A binder at this site on TsaE, a bacterial protein of tRNA threonylcarbamoyladenosine biosynthesis, faced a mixed chemical problem: covering nonpolar side chains while accommodating the lysines and carboxylates among them. All structures and binding effects described here were computed, and none was measured.

Target sequence: MEKVFKTESPEETQTLGEKLGKTLKSGDVIALIGDLGAGKTCLTQGIARGVGIARGEVVSSPSYILINEYNGKIPIYHIDLYRLETAAEIADLGLGEYMESDGVCIIEWAERMADGLPDTCIKIHITWEDENTRTFKIQHSIS

Starting minibinder, 76 residues: LLEDWEDDPEYRELRPLFDRYQAARDRARRRSGRSPAGRSPRSREEQRAFLRERREAIWEKYKDPFGIKGPYRPRR

Here is the predicted structure of the unmutated complex.
């Protein structure tokens, strides 16, 4: 099952993210797949708002720190695999602990996990169409 | 806008997708034995503390080779 959405600005992308966040529950895993600059962090900012991120928390890409946690109604774990190149590096993170937690787990560059990504996650493929336009294909792998 | 999200057309399209995902995920977790009802080995607070310690260890291992942590360093 999949749904496709288009946005025509960063504000629309954050609004779509907020609607997504309002559907999320404890234990949900969101895999973001798309090229650099496609809008993964922008969408994540919206998702965090929809989940109920606490005031004063700042959502930014955790590309250097790999894993960030935001406080809110439930914990939000924000993971960015951009800097990791090998299966060994990714396995060393032990992401299963985060994905099986009581929080929401949002993974940027999730395609780098390959077989490590659970079949029971929501995948969002983000396509850059033009400077202002993004397409979001939202699907789950449940047959 | 935010107060009216329940009637929003996009939210209404997303809700059934996520309902199915969440139900299937819960079934999969029960079959795997990873979430036996009422027998979690860690409390919610203990799990958060464990994950926080793990994140700090990962951060120390993979931090910038020049020791620069960046302007948006996360809280512990």
């Amino acid at each position: 099952m999949e749904k496709v959405f288009k946005t025509e600005s960063p504000e629309e992308t954050q609004t779509l993210g907020e609607k997504l966040g309002k559907t999320l529950k404890s234990g949900d895993v969101i895999a973001l797949i798309g090229d650099l600059g496609a809008g993964k962090t922008c969408l994540t900012q919206g998702i965090a708002r929809g989940v109920g991120i606490a005031r004063g928390e700042v959502v930014s890409s955790p590309s250097y720190i790999l894993i960030n946690e935001y406080n809110g109604k439930i914990p939000i774990y924000h993971i960015d695999l951009y800097r990791l190149e090998t299966a060994a590096e990714i396995a060393d993170l032990g992401l299963g602990e985060y994905m099986e937690s009581d929080g929401v787990c949002i993974i940027e560059w999730a395609e780098r996990m390959a077989d490590g990504l659970p079949d029971t996650c929501i995948k969002i493929h983000i396509t850059w169409e033009d400077e202002n336009t993004r397409t979001f294909k939202i699907q789950h792998s449940i047959s | 806008l935010l107060e009216d999200w329940e009637d929003d057309p996009e939210y209404r399209e997303l809700r059934p997708l996520f309902d199915r995902y969440q139900a299937a995920r819960d079934r999969a977790r029960r079959r795997s034995g990873r979430s036996p009802a009422g027998r979690s080995p860690r409390s919610r607070e203990e799990q958060r503390a464990f994950l926080r310690e793990r994140r700090e260890a990962i951060w120390e291992k993979y931090k910038d080779p020049f020791g620069i942590k960046g302007p948006y360093r996360p809280r512990r």

The binder met the target mainly through two helices. Each step mutated the best design so far, the incumbent, and was compared with it. Mutated residues belong to the binder, and their contact partners to the target.

Step 1 was Q22->N/R44->K. In helix 1, Q22 hydrogen-bonded to target D28 and the T23 backbone; in helix 2, R44 paired with D102. Predicted affinity fell, and the variant could not be placed reliably. Shorter side chains may have missed these partners, though neither mutation was tested alone.

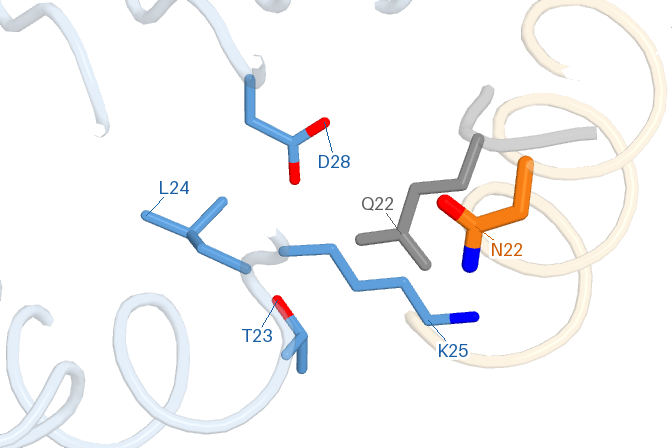
Q22->N near target T23, K25 and D28, with the old side chain gray, the new one orange and target residues blue. Dashes in these pictures mark polar contacts in a single prediction; the text counts only contacts that most of the models share.

Step 2, E13->A/R75->N, changed a helix 1 glutamate lying against target F5 and a tail arginine with no lasting contact. The calculation favored the pair, which was kept. A13 still touched F5, N75 remained free, and binder L17 gained target K3. Alanine's helix preference may have contributed.

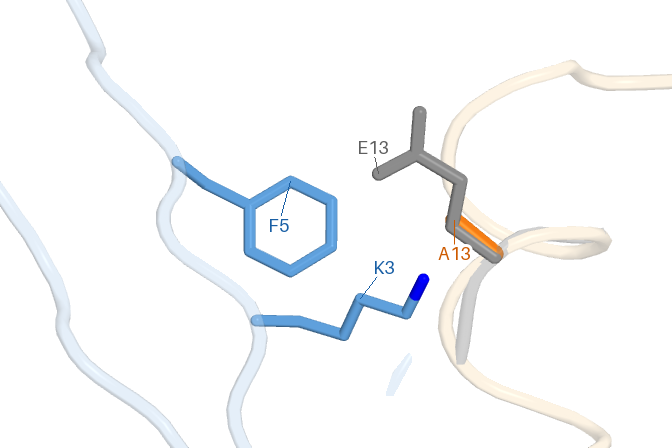
E13->A beside target K3 and F5.

Step 3 introduced W5->D/R54->Y/R73->L. Loop residue W5 rested on target K22, R54 in helix 2 hydrogen-bonded to the L93 backbone, and R73 had no steady partner. The variant scored far below the incumbent. No dependable complex emerged, so lost ring packing or hydrogen bonding remained only possible causes.

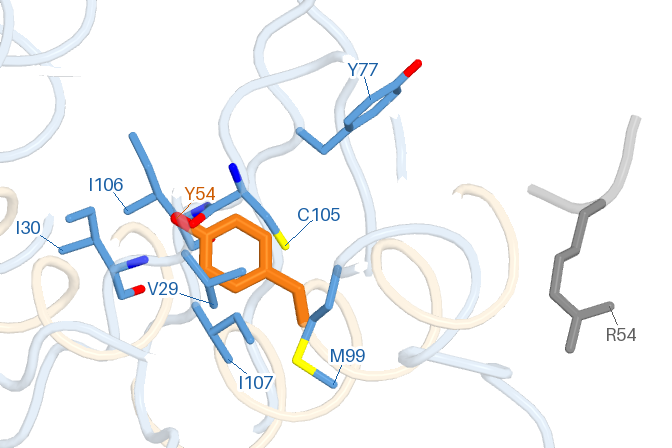
R54->Y, overlaid on the earlier pose, with target V29, Y77 and M99.

In step 4, D8->W/W59->L replaced a loop aspartate salt-bridged to target K19 and a helix 2 tryptophan lying on Y64 and I65. This was computed to be strongly unfavorable, and the binding geometry was uncertain. Removing either the charge pair or the broad ring could have been responsible.

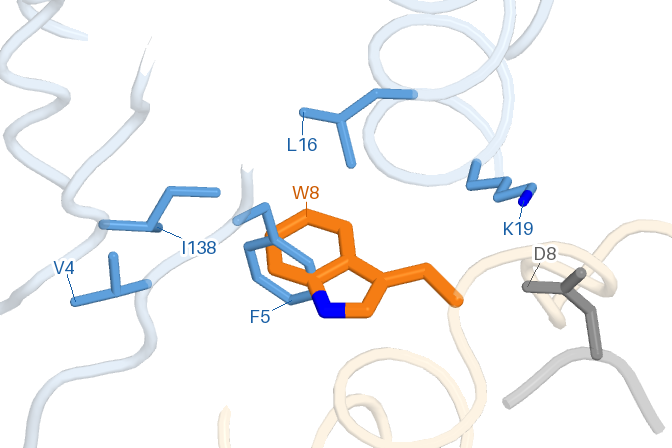
D8->W, overlaid on the earlier pose, with target F5, L16 and K19.

Step 5 was R20->K/Y21->Q/R76->E. In helix 1, R20 touched target M1, while Y21 lay among D28, C121, I122 and H140 and hydrogen-bonded to the V29 and T120 backbones; R76 was free. The calculation disfavored the set and left its placement unresolved. Glutamine probably could not reproduce tyrosine's combination of packing and reach.

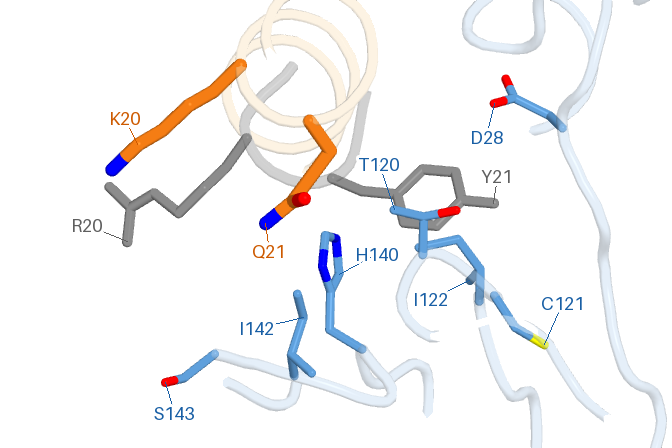
Y21->Q and R20->K near target D28, T120, I122 and H140.

Step 6 applied Y11->Q/R27->D/N75->E. In helix 1, Y11 leaned on target K22 and T23 and R27 grazed S143, whereas N75 lacked a partner. The mutations were expected to hurt, and gave no trustworthy pose. Y11 had the most contact to lose, making its ring the likeliest cause.

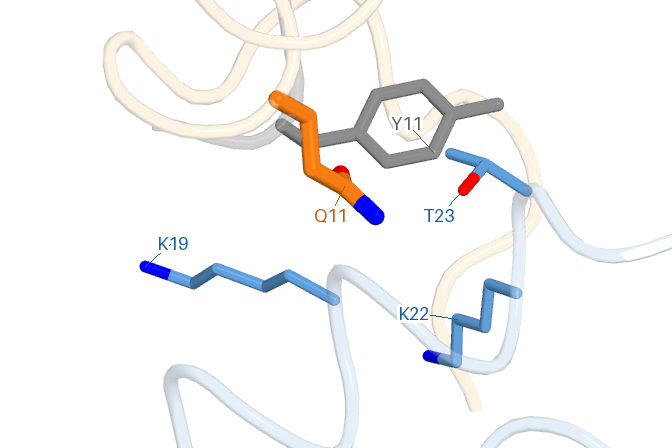
Y11->Q beside target K19, K22 and T23.

Step 7, F18->W/R73->Y, altered a helix 1 phenylalanine seated among target L20, T23, L24 and I122, together with an unengaged tail arginine. Predicted affinity fell sharply. Without a reliable structure, crowding by the larger indole was plausible but unconfirmed.

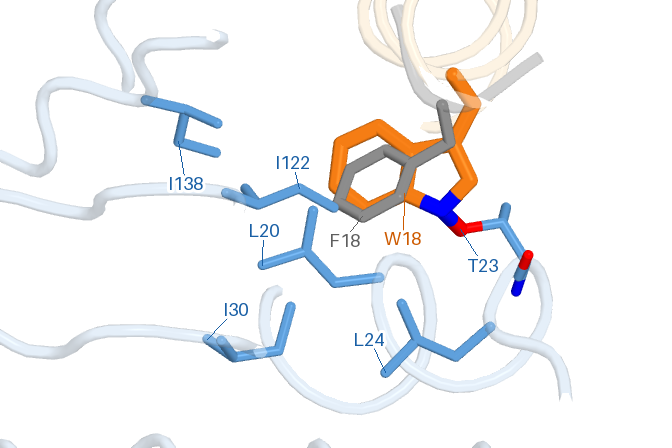
F18->W among target L20, T23, L24 and I122.

In step 8, D8->S/L17->Q replaced the partner of target K19 and a helix 1 leucine touching M1, E2, K3, I138 and H140. The pair was strongly disfavored, with no settled binding mode. An amide may have suited this partly nonpolar patch poorly, and serine could not supply the salt bridge.

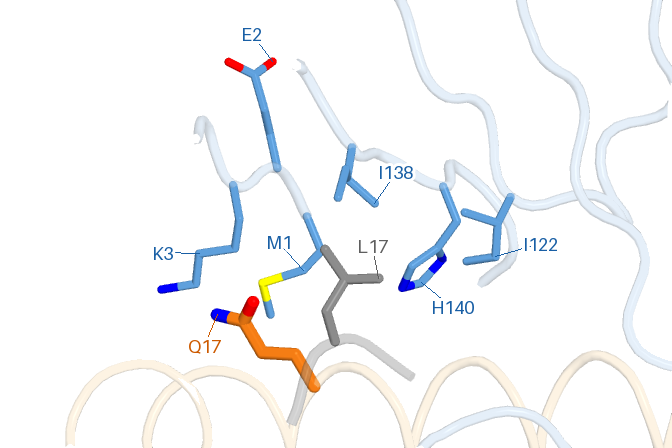
L17->Q, overlaid on the earlier pose, with target M1, I138 and H140.

Step 9, L17->F/N75->R, changed the same leucine and the free tail asparagine. Predicted affinity was essentially unchanged, and the incumbent stayed. F17 kept leucine's packing partners and added Q139, but binder A13 lost target F5, and binder Y21 lost D28 and its bond to V29. The ring apparently fitted at some cost to its neighbors.

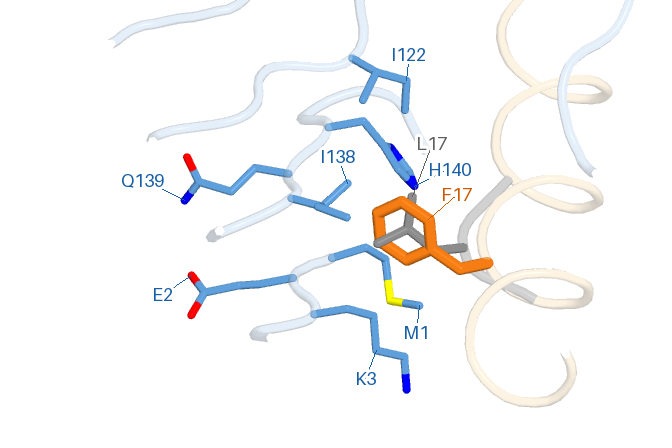
L17->F against target M1, K3, Q139 and H140.

Step 10 was W5->Y/P65->K. W5 rested on target K22, and P65 in helix 2 had no regular contact. The variant scored above the incumbent and replaced it. Y5 packed against E18, K19 and K22 and hydrogen-bonded to E18, while K65 formed salt bridges with E85 and E89. Either set of new polar contacts could have outweighed packing lost at binder W59 and Y62.

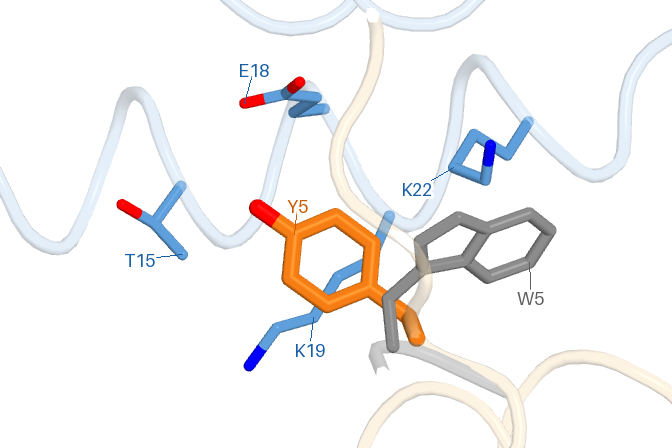
W5->Y beside target E18, K19 and K22.

Step 11 tested R44->Y/I68->V, with R44 now lying on target P75 and loop residue I68 on Y64. The change was computed to be unfavorable. V68 retained Y64, but Y44 found no stable partner, and binder R55 lost its E69 salt bridge and Y98 packing. Those losses probably explained the decline.

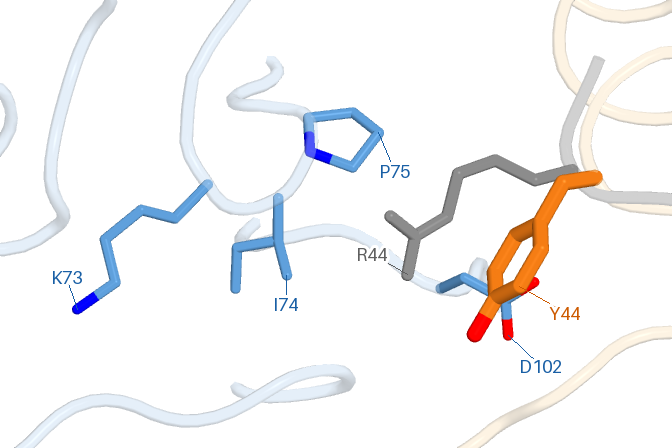
R44->Y near target P75 and D102.

Step 12, R54->F/F66->I, lay within helix 2, where R54 only brushed target D92, L93 and G94, and F66 packed against Y64, L66 and R83. It scored far below the incumbent and yielded no credible pose. Isoleucine may have covered the F66 patch poorly, or phenylalanine may have been unsuitable near acidic D92.

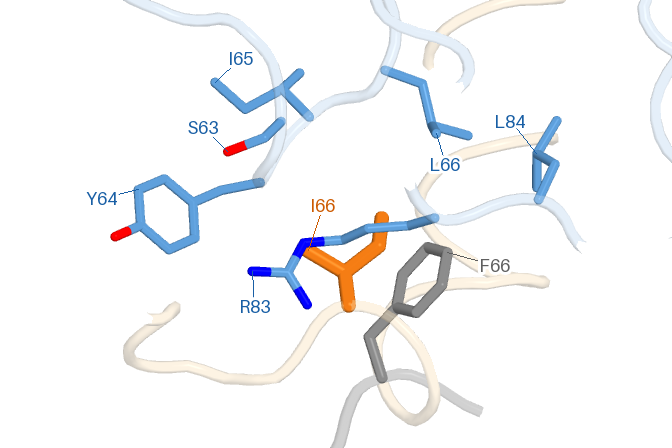
F66->I near target Y64, L66 and R83.

Step 13 introduced L14->M/R48->M. In helix 1, L14 touched target F5, K19 and L20; in helix 2, R48 paired with E69, hydrogen-bonded to N71 and lay on P75. Predicted affinity fell. M14 kept its partners and added T23, whereas M48 hardly reached the target, pointing to arginine's lost polar contacts as the likelier cause.

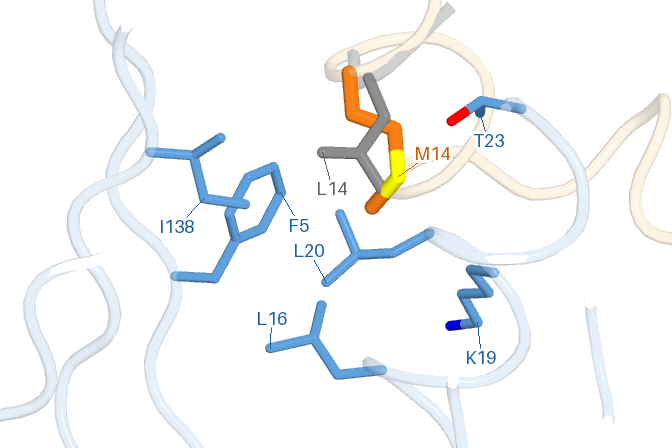
L14->M among target F5, K19, L20 and T23.

In step 14, Y11->L/R55->L replaced the tyrosine on target K22 and T23 and a helix 2 arginine that packed against I67 and Y98 while pairing with E69. The calculation strongly disfavored it and established no clear complex. Leucine presumably could not stand in for the ring, the charge, or both.

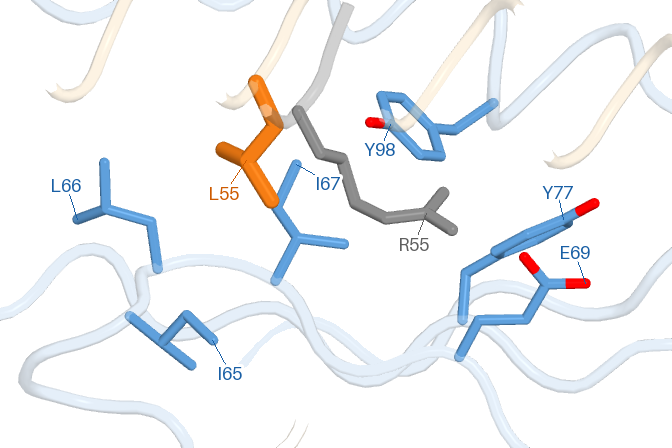
R55->L near target I67, E69 and Y98.

Step 15 was F18->V/R44->L. F18 contacted target L20, T23, L24, I30 and I122, and R44 contacted P75. The variant scored about level with the incumbent and was not kept. V18 touched only T23 and I122, while L44 preserved the P75 contact, suggesting that neither the ring nor the charge was essential.

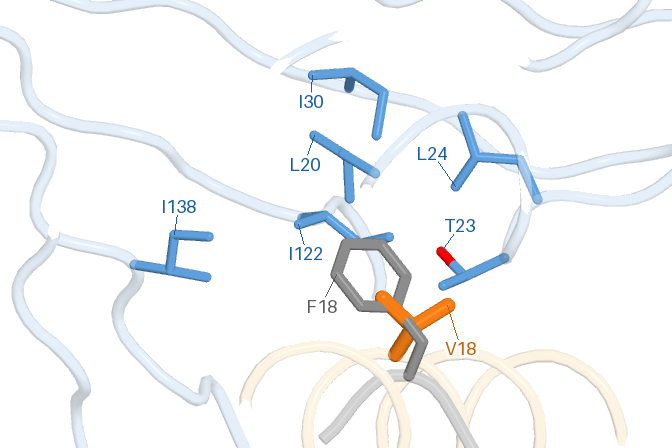
F18->V among target L20, T23, L24 and I122.

Step 16, P16->A/F18->V/R44->L, repeated those mutations and also replaced a helix 1 proline with no steady contact. Predicted affinity rose, and all three were carried forward. A16 merely grazed target M1, V18 touched T23, and L44 held P75. Comparison with step 15 assigned the gain in this background to P16->A, probably because alanine restored a backbone hydrogen-bond donor and steadied the helix.

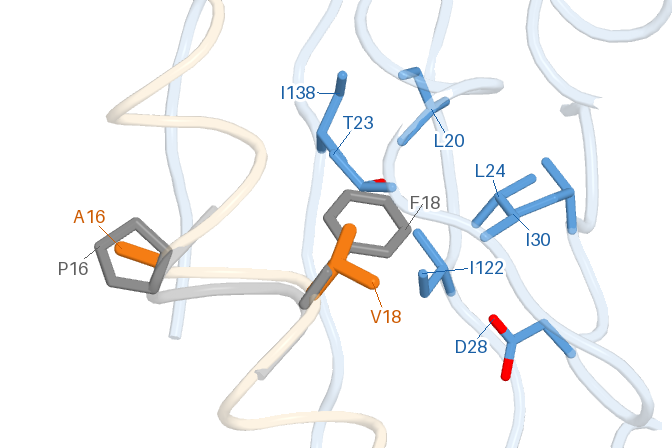
F18->V and P16->A, with target L20, T23, L24 and I122.

Step 17, R34->L/R39->Q, changed two arginines in the loop between the helices, both salt-bridged to target E100. The pair was expected to help and joined the incumbent. L34 had no persistent contact, Q39 made a backbone hydrogen bond with D102, and binder Q47 gained a bond to D102. The loop may have settled more favorably, although the contacts did not clearly explain why this outweighed the salt bridges.

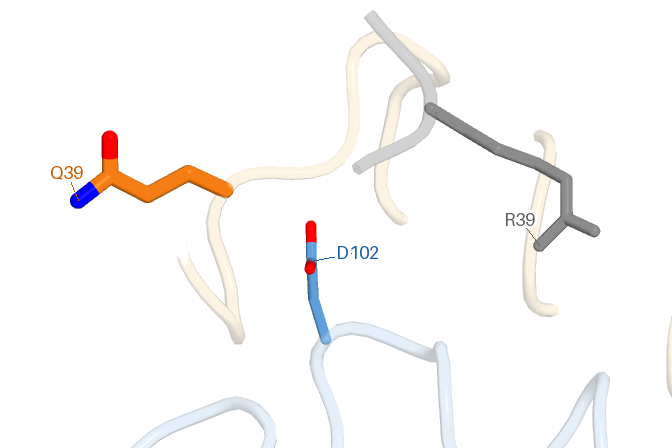
R39->Q near target D102, with the old binder overlaid on the new pose.

Step 18 applied S40->R/N75->R. Loop residue S40 made a backbone hydrogen bond with target D102, and N75 skimmed V58. The result was computed to be strongly unfavorable. R40 engaged S101 and the E100 backbone, and R75 touched N68, but binder Q47 lost D102 and binder L44 lost P75. Disruption of the bonds around D102 was a likely cause.

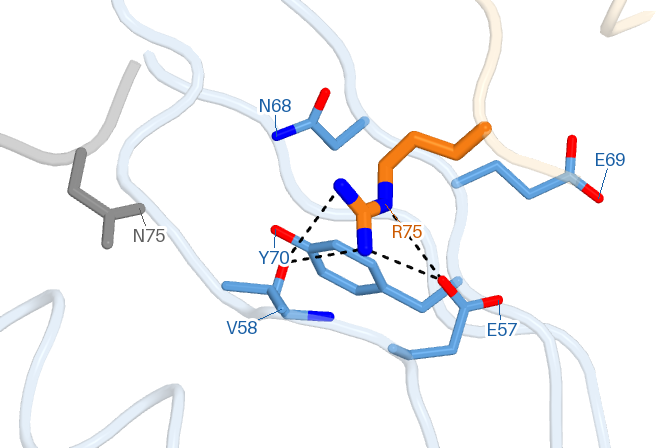
N75->R near target V58 and N68, with the old binder overlaid on the new pose.

Step 19 was E10->L/R76->Y. In helix 1, E10 packed against target F5, L16 and K19 and formed a salt bridge with K19; R76 was unengaged. The variant scored below the incumbent. L10 kept the packing and Y76 stayed free, implicating the missing charge pair.

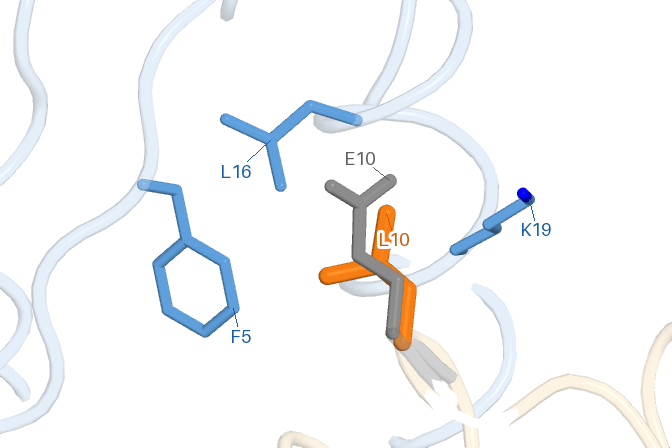
E10->L beside target F5, L16 and K19.

The best design was that of step 17, whose predicted affinity stood far above that of the start. It carried W5->Y/E13->A/P16->A/F18->V/R34->L/R39->Q/R44->L/P65->K/R75->N, and its interface was modelled with confidence.

Final sequence: LLEDYEDDPEYRALRALVDRYQAARDRARRRSGLSPAGQSPRSLEEQRAFLRERREAIWEKYKDKFGIKGPYRPNR

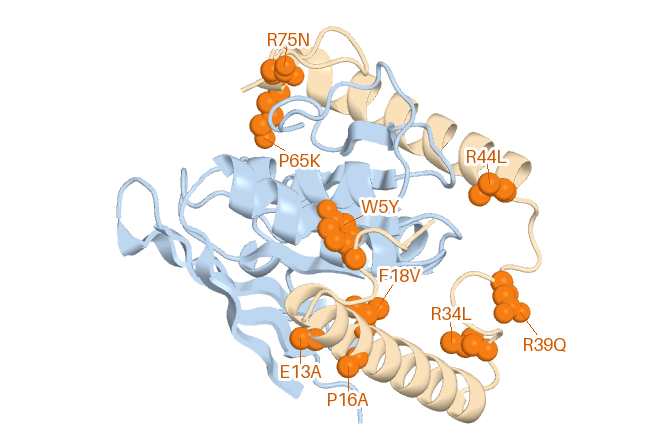
The final complex, with the target pale blue, the binder pale orange and side chains that differ from the start as orange spheres.

Overall, the predictions favored a binder with nonpolar packing flanked by matched charges. Along helix 1, this meant hydrophobic side chains at 14 and 17 against target F5, L20 and I138, valine or phenylalanine at 18, tyrosines at 11 and 21, glutamine at 22 for target D28, and alanine rather than proline at 16. Near the amino terminus, they favored tyrosine at 5 for target E18 and carboxylates at 8 and 10 for target K19.

Along helix 2, the preferred design had arginines at 48 and 55 for target E69, lysine at 65 for target E89, and leucine at 44 on target P75, with binder residues 39, 40 and 47 hydrogen-bonding to target D102. The calculation disfavored variants that removed the charges facing target K19 or E69, put glutamine at 17 or 21, enlarged 18 or 40, placed an aromatic ring at 54, or removed one from 5, 11, 59 or 66. Because mutations were tested in groups, most of these single-position preferences remained inferences.